# Editing a nanobody against a PAS domain protein

The target is a PAS domain S-box-containing protein from Allisonella histaminiformans.

Target sequence: MDIEITELLQKIVDEAPMGIYVLDTERKIVFWSTGAERITGYSREEMVGRYCFEGMLNHIDREGVHLCHDFCPMMATIFDGQSREQPVFLKDRTGQRIPVMVHTEPLFKGQETLGAIEYFWLLPECEYPVPEERRHS

Starting nanobody, numbered sequentially along the chain: EVQLVESGGGLVQPGGSLRLSCAASGRTDDIDITGWFRQAPGQEREFVALIESKGGSTDYSDSAKGRFTISRDNAKNTVYLQMNSLKPEDTGVYFCAAMASRPKITMYWGQGTQVTVSS

Co-folded model of the target and the binder:
């Protein structure tokens, strides 16, 4: 094998069809994959250093509930260490809602939490119609 | 800066019920998630249930779904775990945990309350 493992891993991530991003313990985006750029229209340069709660992606669930205000799968995964997978609707750079499956994993180094990883990939729009957004009553 | 005190544990027969309480004090305004974990002797601590502070959304482990209910009383800064249809495998020490995420993710833990399900 003529390729260094670090180069191989970078190629795997760069070629991955899904979006990948990482939050640190301050909920700052510290990694934004090429797939995340392609799906959302937001560049790595725009997103790295932003906080997940700034509203750029504005995730809502199938019920139209805003996840940053009620249930954030990344924060829940950090809390209990459980992987999560659920459909969400993100807002892309144009403001359009895009259905994606989200998969979250905790990120640890030994016993120390470093944050969480989110993987996301497109879902068929015909099977996941964009819900009506809910308001706090 | 946050202190958590669990109560409500005890001995109960299979099929019985218990209600655990977790009273929070200190700087509780920044808590985003409160929940319960349990640990049987010789096993690792495992997730049981959580509730989010803002919207009150909940999630449960597979073993807790349908039998346990997590709820919150904001006036008392207290989170409850109602445990119904208890089984011997539910035996263990139940810990309350809380997570604050501003400015940095911080986990707070209670000292635990013993739950024993035995005939």

Every structure here, and every verdict on binding, comes from computation rather than measurement.

## 1. What does K54W+G55S do in CDR2?

Prediction: Computed binding stays about level, so the starting design remains the incumbent, the best so far. Both positions only graze the target's loop around D70, before and after, and probably lie too far out to matter much.

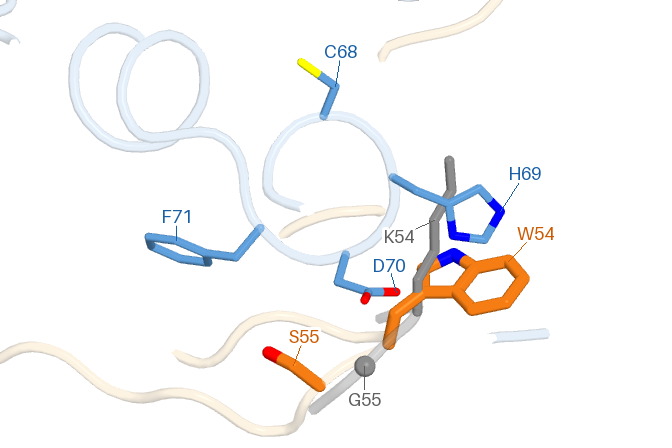
K54W+G55S beside target H69, D70 and F71, with old side chains gray, new ones orange and target residues blue. Only one of the repeated predictions is pictured each time, with dashes for its possible hydrogen bonds; only those that persist from model to model count as bonds in the text.

## 2. How does K54F fare on its own?

Prediction: The modelled interaction is essentially unchanged. The ring rests on target D70, which lysine only brushed, and CDR3 gains contacts with target R27, yet none of this displaces the incumbent.

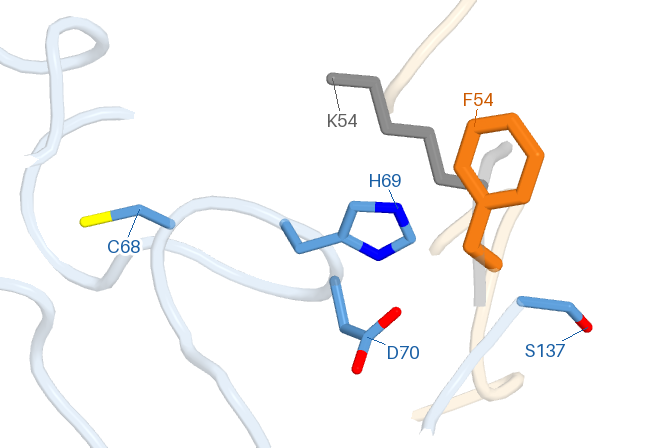
K54F with target C68, H69 and D70.

## 3. What follows from S57F+K104Y, in CDR2 and CDR3?

Prediction: This mutant is expected to be a weaker binder. Binder S57 lay against target F71, whereas phenylalanine finds no steady partner. At 104, tyrosine trades target T25 for E26, with no positive charge to offer that acid. Either edit could be responsible.

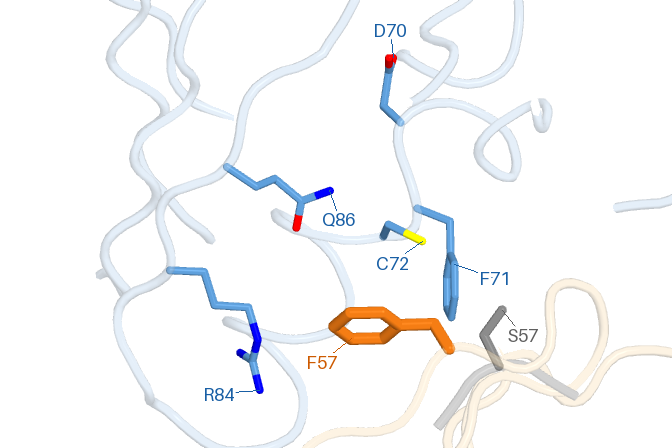
S57F with target D70, F71 and R84.

## 4. What happens with A97M at the base of CDR3?

Prediction: Computed binding falls sharply, and the nanobody can no longer be placed reliably. Alanine sat against target F79, a helix residue ringed by binder side chains. Methionine probably needs more room than that spot allows.

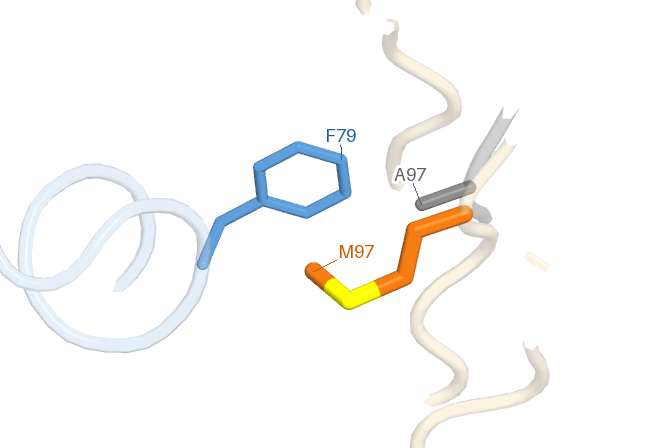
A97M with target F79.

## 5. How does CDR1 take I33K?

Prediction: The predicted effect is strongly negative, with no dependable model of the complex. Isoleucine covered target M75, A76 and F79. Burying a charge against this nonpolar helix face would be costly, which may explain the loss.

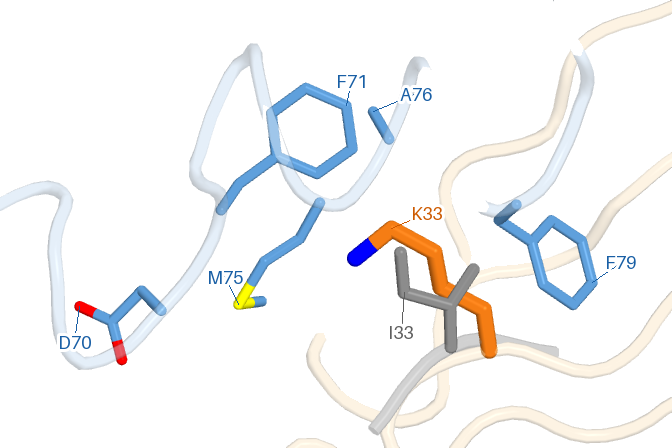
I33K with target M75, A76 and F79.

## 6. What does M99L change in CDR3?

Prediction: Computed binding goes up, and M99L joins the incumbent. Leucine touches the same target residues as methionine: M75, I78 and F79. Nearby, binder F47 gains target F79 and loses Q82, while binder F37 loses target D80. The shorter, less flexible leucine may simply fit this hydrophobic patch more neatly.

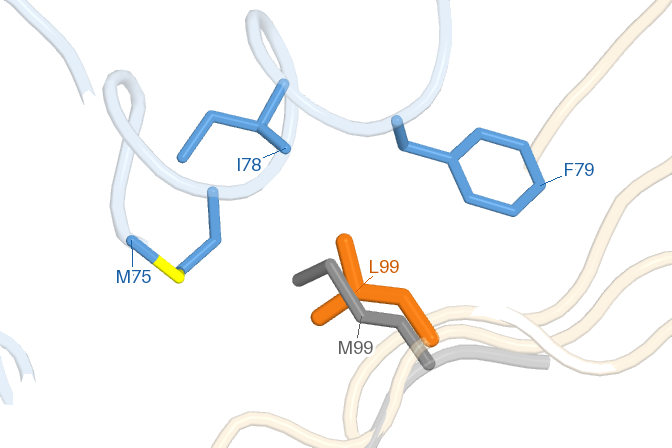
M99L with target M75, I78 and F79.

## 7. What about S101V+K104R, further along CDR3?

Prediction: The modelled interaction gets stronger, and both edits are carried forward. Valine gives up serine's hydrogen bond to target R27 but still lies against it and also reaches target M75. Where lysine merely rested on target T25, arginine hydrogen-bonds to it and forms a salt bridge with target E26. Both changes suit their surroundings, and their shares cannot be separated.

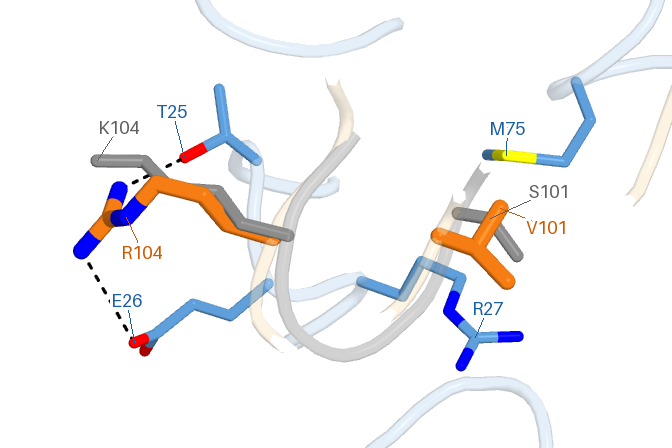
S101V+K104R with target T25, E26, R27 and M75.

## 8. Where does E52W+P103S, in CDR2 and CDR3, lead?

Prediction: This mutant is expected to be a much weaker binder. Tryptophan keeps glutamate's contacts with target D70 and F71 and adds C72, M75 and A76. However, binder I33 loses target A76, and binder R104 loses its salt bridge. Position 103 only skims target E26 either way. The bulky ring may crowd its neighbors, or removing proline may loosen CDR3.

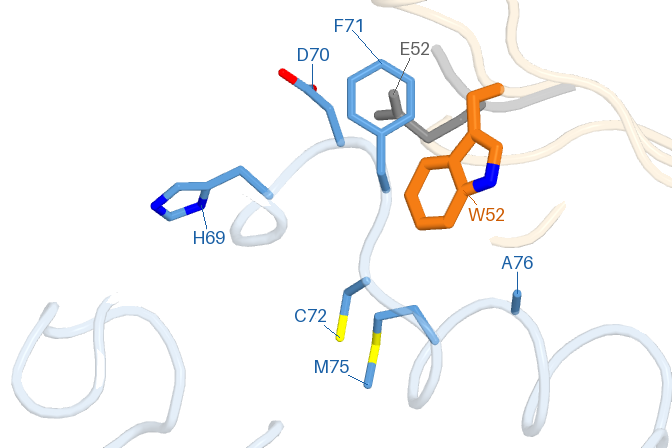
E52W with target D70, F71, C72, M75 and A76.

## 9. What is the effect of I105P in CDR3?

Prediction: The edit is expected to hurt badly, and no credible pose emerges. Isoleucine lay against target T25, R27, M75 and I78, and its backbone hydrogen-bonded to that of T25. Proline lacks a backbone NH and restricts the chain, so it could disrupt both the bond and the packing.

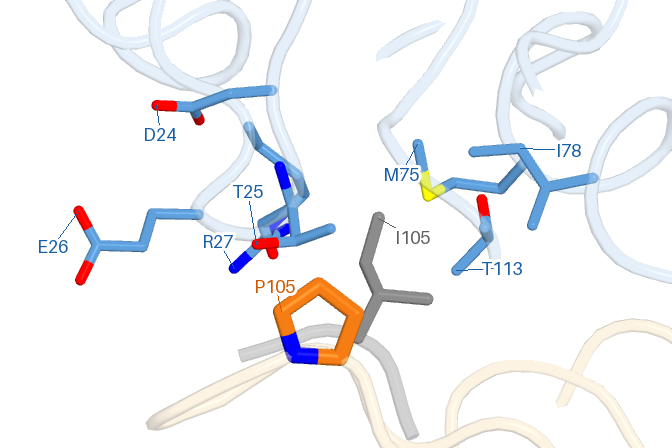
I105P laid onto the earlier design's pose, with target T25, R27, M75 and I78.

## 10. How does M107K play out at the end of CDR3?

Prediction: Computed binding holds steady, so methionine stays. Lysine preserves the contact with target F79 and hydrogen-bonds to its backbone, while binder F47 loses touch with that residue. Lysine's carbon chain can apparently stand in for methionine here.

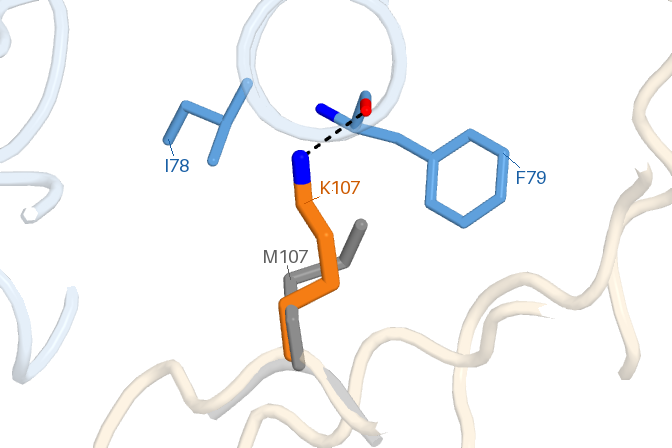
M107K with target I78 and F79.

## 11. What comes of K54S in CDR2?

Prediction: The predicted effect is neutral, and the incumbent stands. Serine hydrogen-bonds to the backbone of target H69, which lysine hardly reached. An exposed bond like this may be worth little more than the bonds to water it replaces.

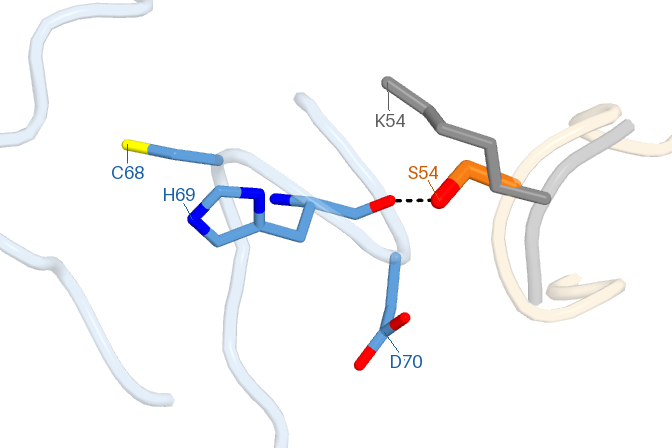
K54S with target C68, H69 and D70.

## 12. What does L50F+P103G do, in CDR2 and CDR3?

Prediction: The modelled interaction gets much weaker. Leucine touched only target F79; phenylalanine adds F71 and A76, but binder F47 loses F79. Glycine, like proline, stays at the margin near target E26. Crowding at 50 and a floppier CDR3 are both plausible causes.

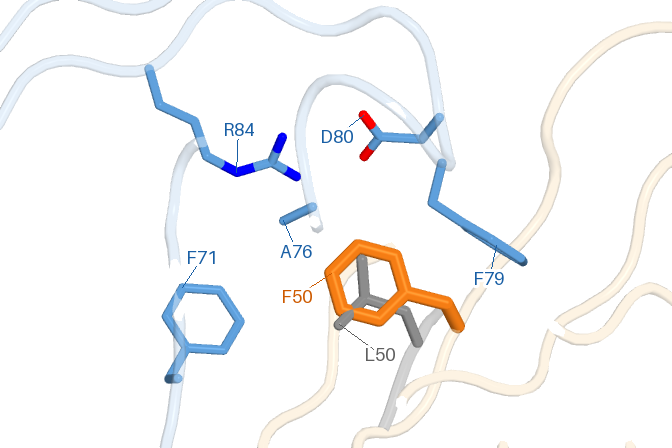
L50F with target F71, A76 and F79.

## 13. How does G35D+D59L fare, in CDR1 and CDR2?

Prediction: Computed binding drops steeply, leaving no trustworthy pose. The first edit puts a charge where glycine sat just off target F79. The second removes an acid that lay near the like-charged target D80 but formed a salt bridge with target R84. Either could do the damage.

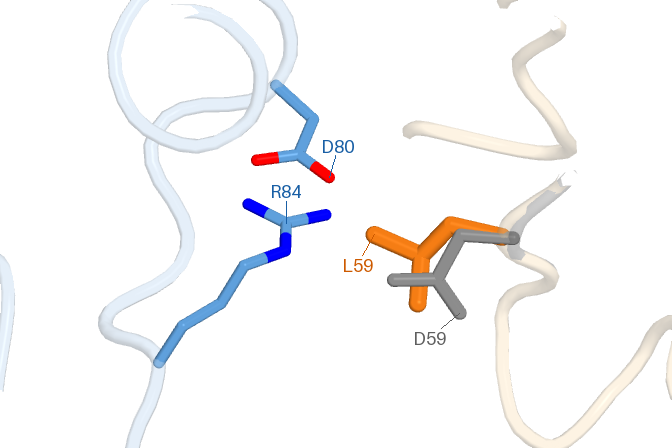
D59L laid onto the earlier design's pose, with target D80 and R84.

## 14. And G35F+S57K, in the same two loops?

Prediction: This mutant is expected to bind far more weakly, and its placement is uncertain. Binder G35 may leave space that target F79 needs, which would fit both substitutions there. But lysine also replaces the serine resting on target F71, so the blame is unresolved.

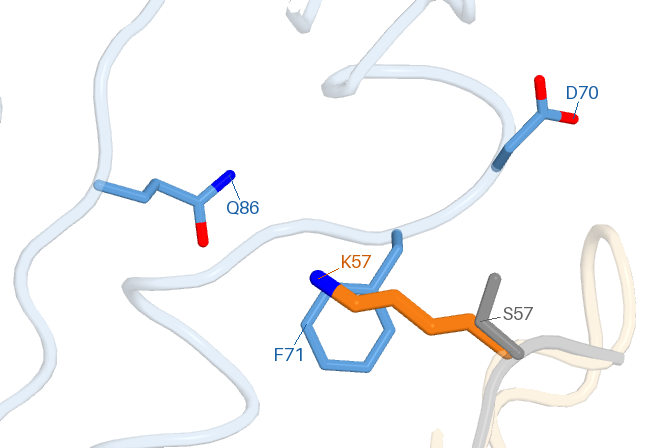
S57K laid onto the earlier design's pose, with target D70, F71 and Q86.

## 15. What happens with E52F in CDR2?

Prediction: The edit is expected to help, and it enters the incumbent. Phenylalanine keeps target D70 and F71 and adds C72 and A76, although binder L99 loses target I78. A neutral ring probably suits this largely nonpolar patch better than an acid beside D70. The earlier tryptophan may have been too large, or let down by P103S.

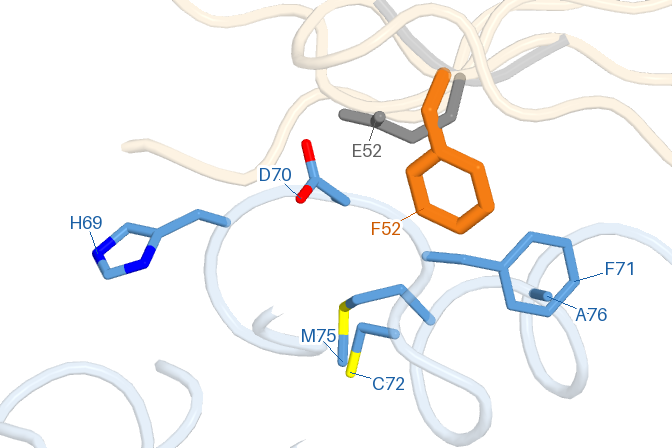
E52F with target D70, F71, C72 and A76.

## 16. How does CDR1 respond to I33F?

Prediction: Computed binding goes down. The ring adds target F71 and A76 to isoleucine's M75 and F79, but binder F52 loses target C72 and A76. The two rings seem to compete for one surface, so extra contacts at one position need not improve the whole.

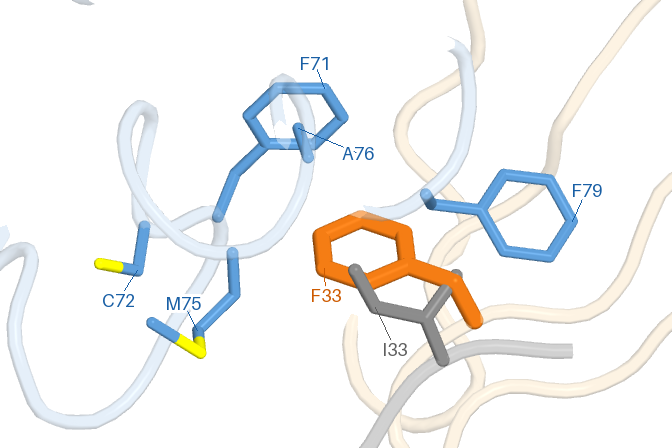
I33F with target F71, M75, A76 and F79.

## 17. What follows from D32N+L99F, in CDR1 and CDR3?

Prediction: The predicted effect is heavily negative. Position 32 still only grazes target M75. At 99, phenylalanine adds target I78 to M75 and F79, but binder F47, V101 and R104 lose contacts with target F79, R27 and T25, respectively. An oversized ring displacing CDR3 is the likelier cause, though it is not tested alone.

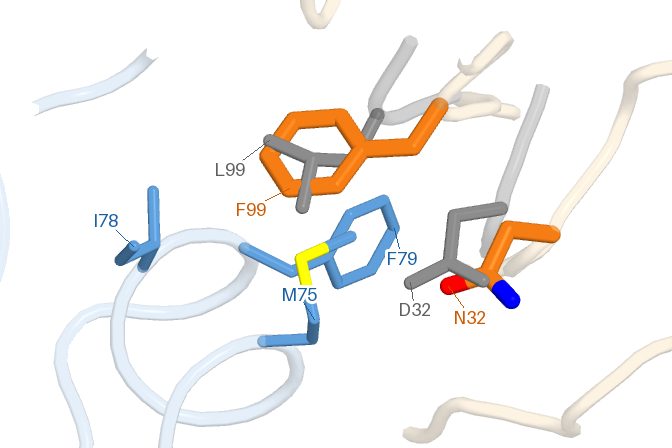
L99F+D32N with target M75, I78 and F79.

## 18. What does D32E do in CDR1?

Prediction: The modelled interaction is about the same, and the incumbent is kept. Aspartate's faint touch on target M75 disappears, while binder I105 gains target T113. Position 32 appears to contribute little directly.

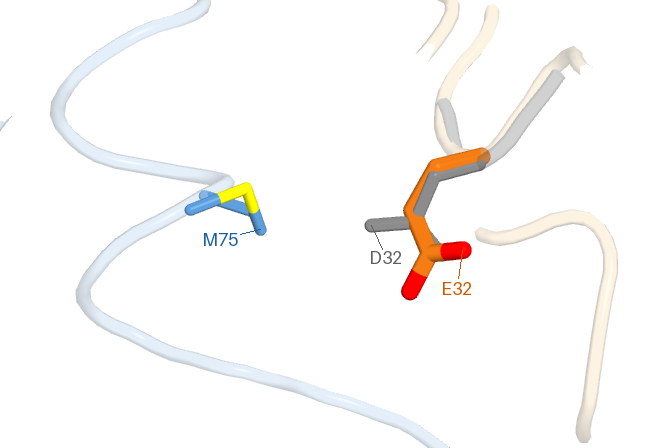
D32E with target M75.

## The final design

The overall best carries E52F+M99L+S101V+K104R. It is expected to be a much stronger binder than the start, and its interface is modelled with confidence.

Final sequence: EVQLVESGGGLVQPGGSLRLSCAASGRTDDIDITGWFRQAPGQEREFVALIFSKGGSTDYSDSAKGRFTISRDNAKNTVYLQMNSLKPEDTGVYFCAALAVRPRITMYWGQGTQVTVSS

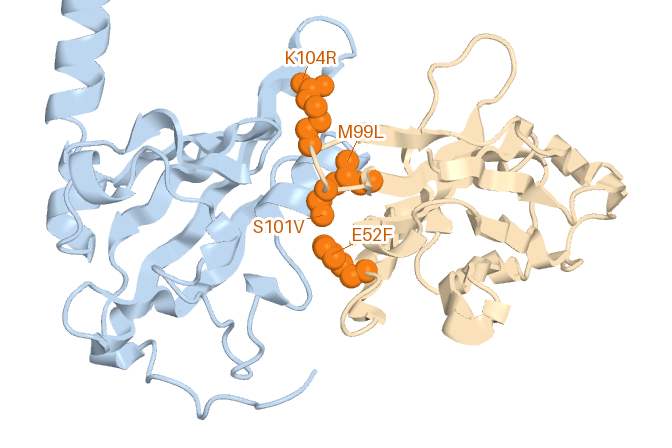
The whole final complex, with the target pale blue, the binder pale orange and the side chains that differ from the start as orange spheres.

## What this target wants

The predictions favor close-fitting hydrophobic cover for the target helix bearing M75, I78 and F79. Binder I33, F37, F47, L50, A97, L99 and M107 surround target F79. Size matters here: isoleucine is preferred at 33, alanine at 97 and leucine at 99.

On one flank, the models favor phenylalanine at binder 52 against target D70, F71 and C72, alongside binder S57 and the salt bridge from binder D59 to target R84. On the other, binder I105 supplies nonpolar packing and a backbone bond to target T25. Binder V101 and R104 are favored as a pair, with the arginine's hydrogen bond to T25 persisting in the final model, though its salt bridge does not.

The predictions argue against lysine or phenylalanine at binder 33, extra bulk at 97 and proline at 105. Binder G35, L50, S57, D59 and P103 are safest left alone, although they were only edited in pairs. Binder positions 32, 54, 55 and 107 tolerate the edits tried, with no predicted gain.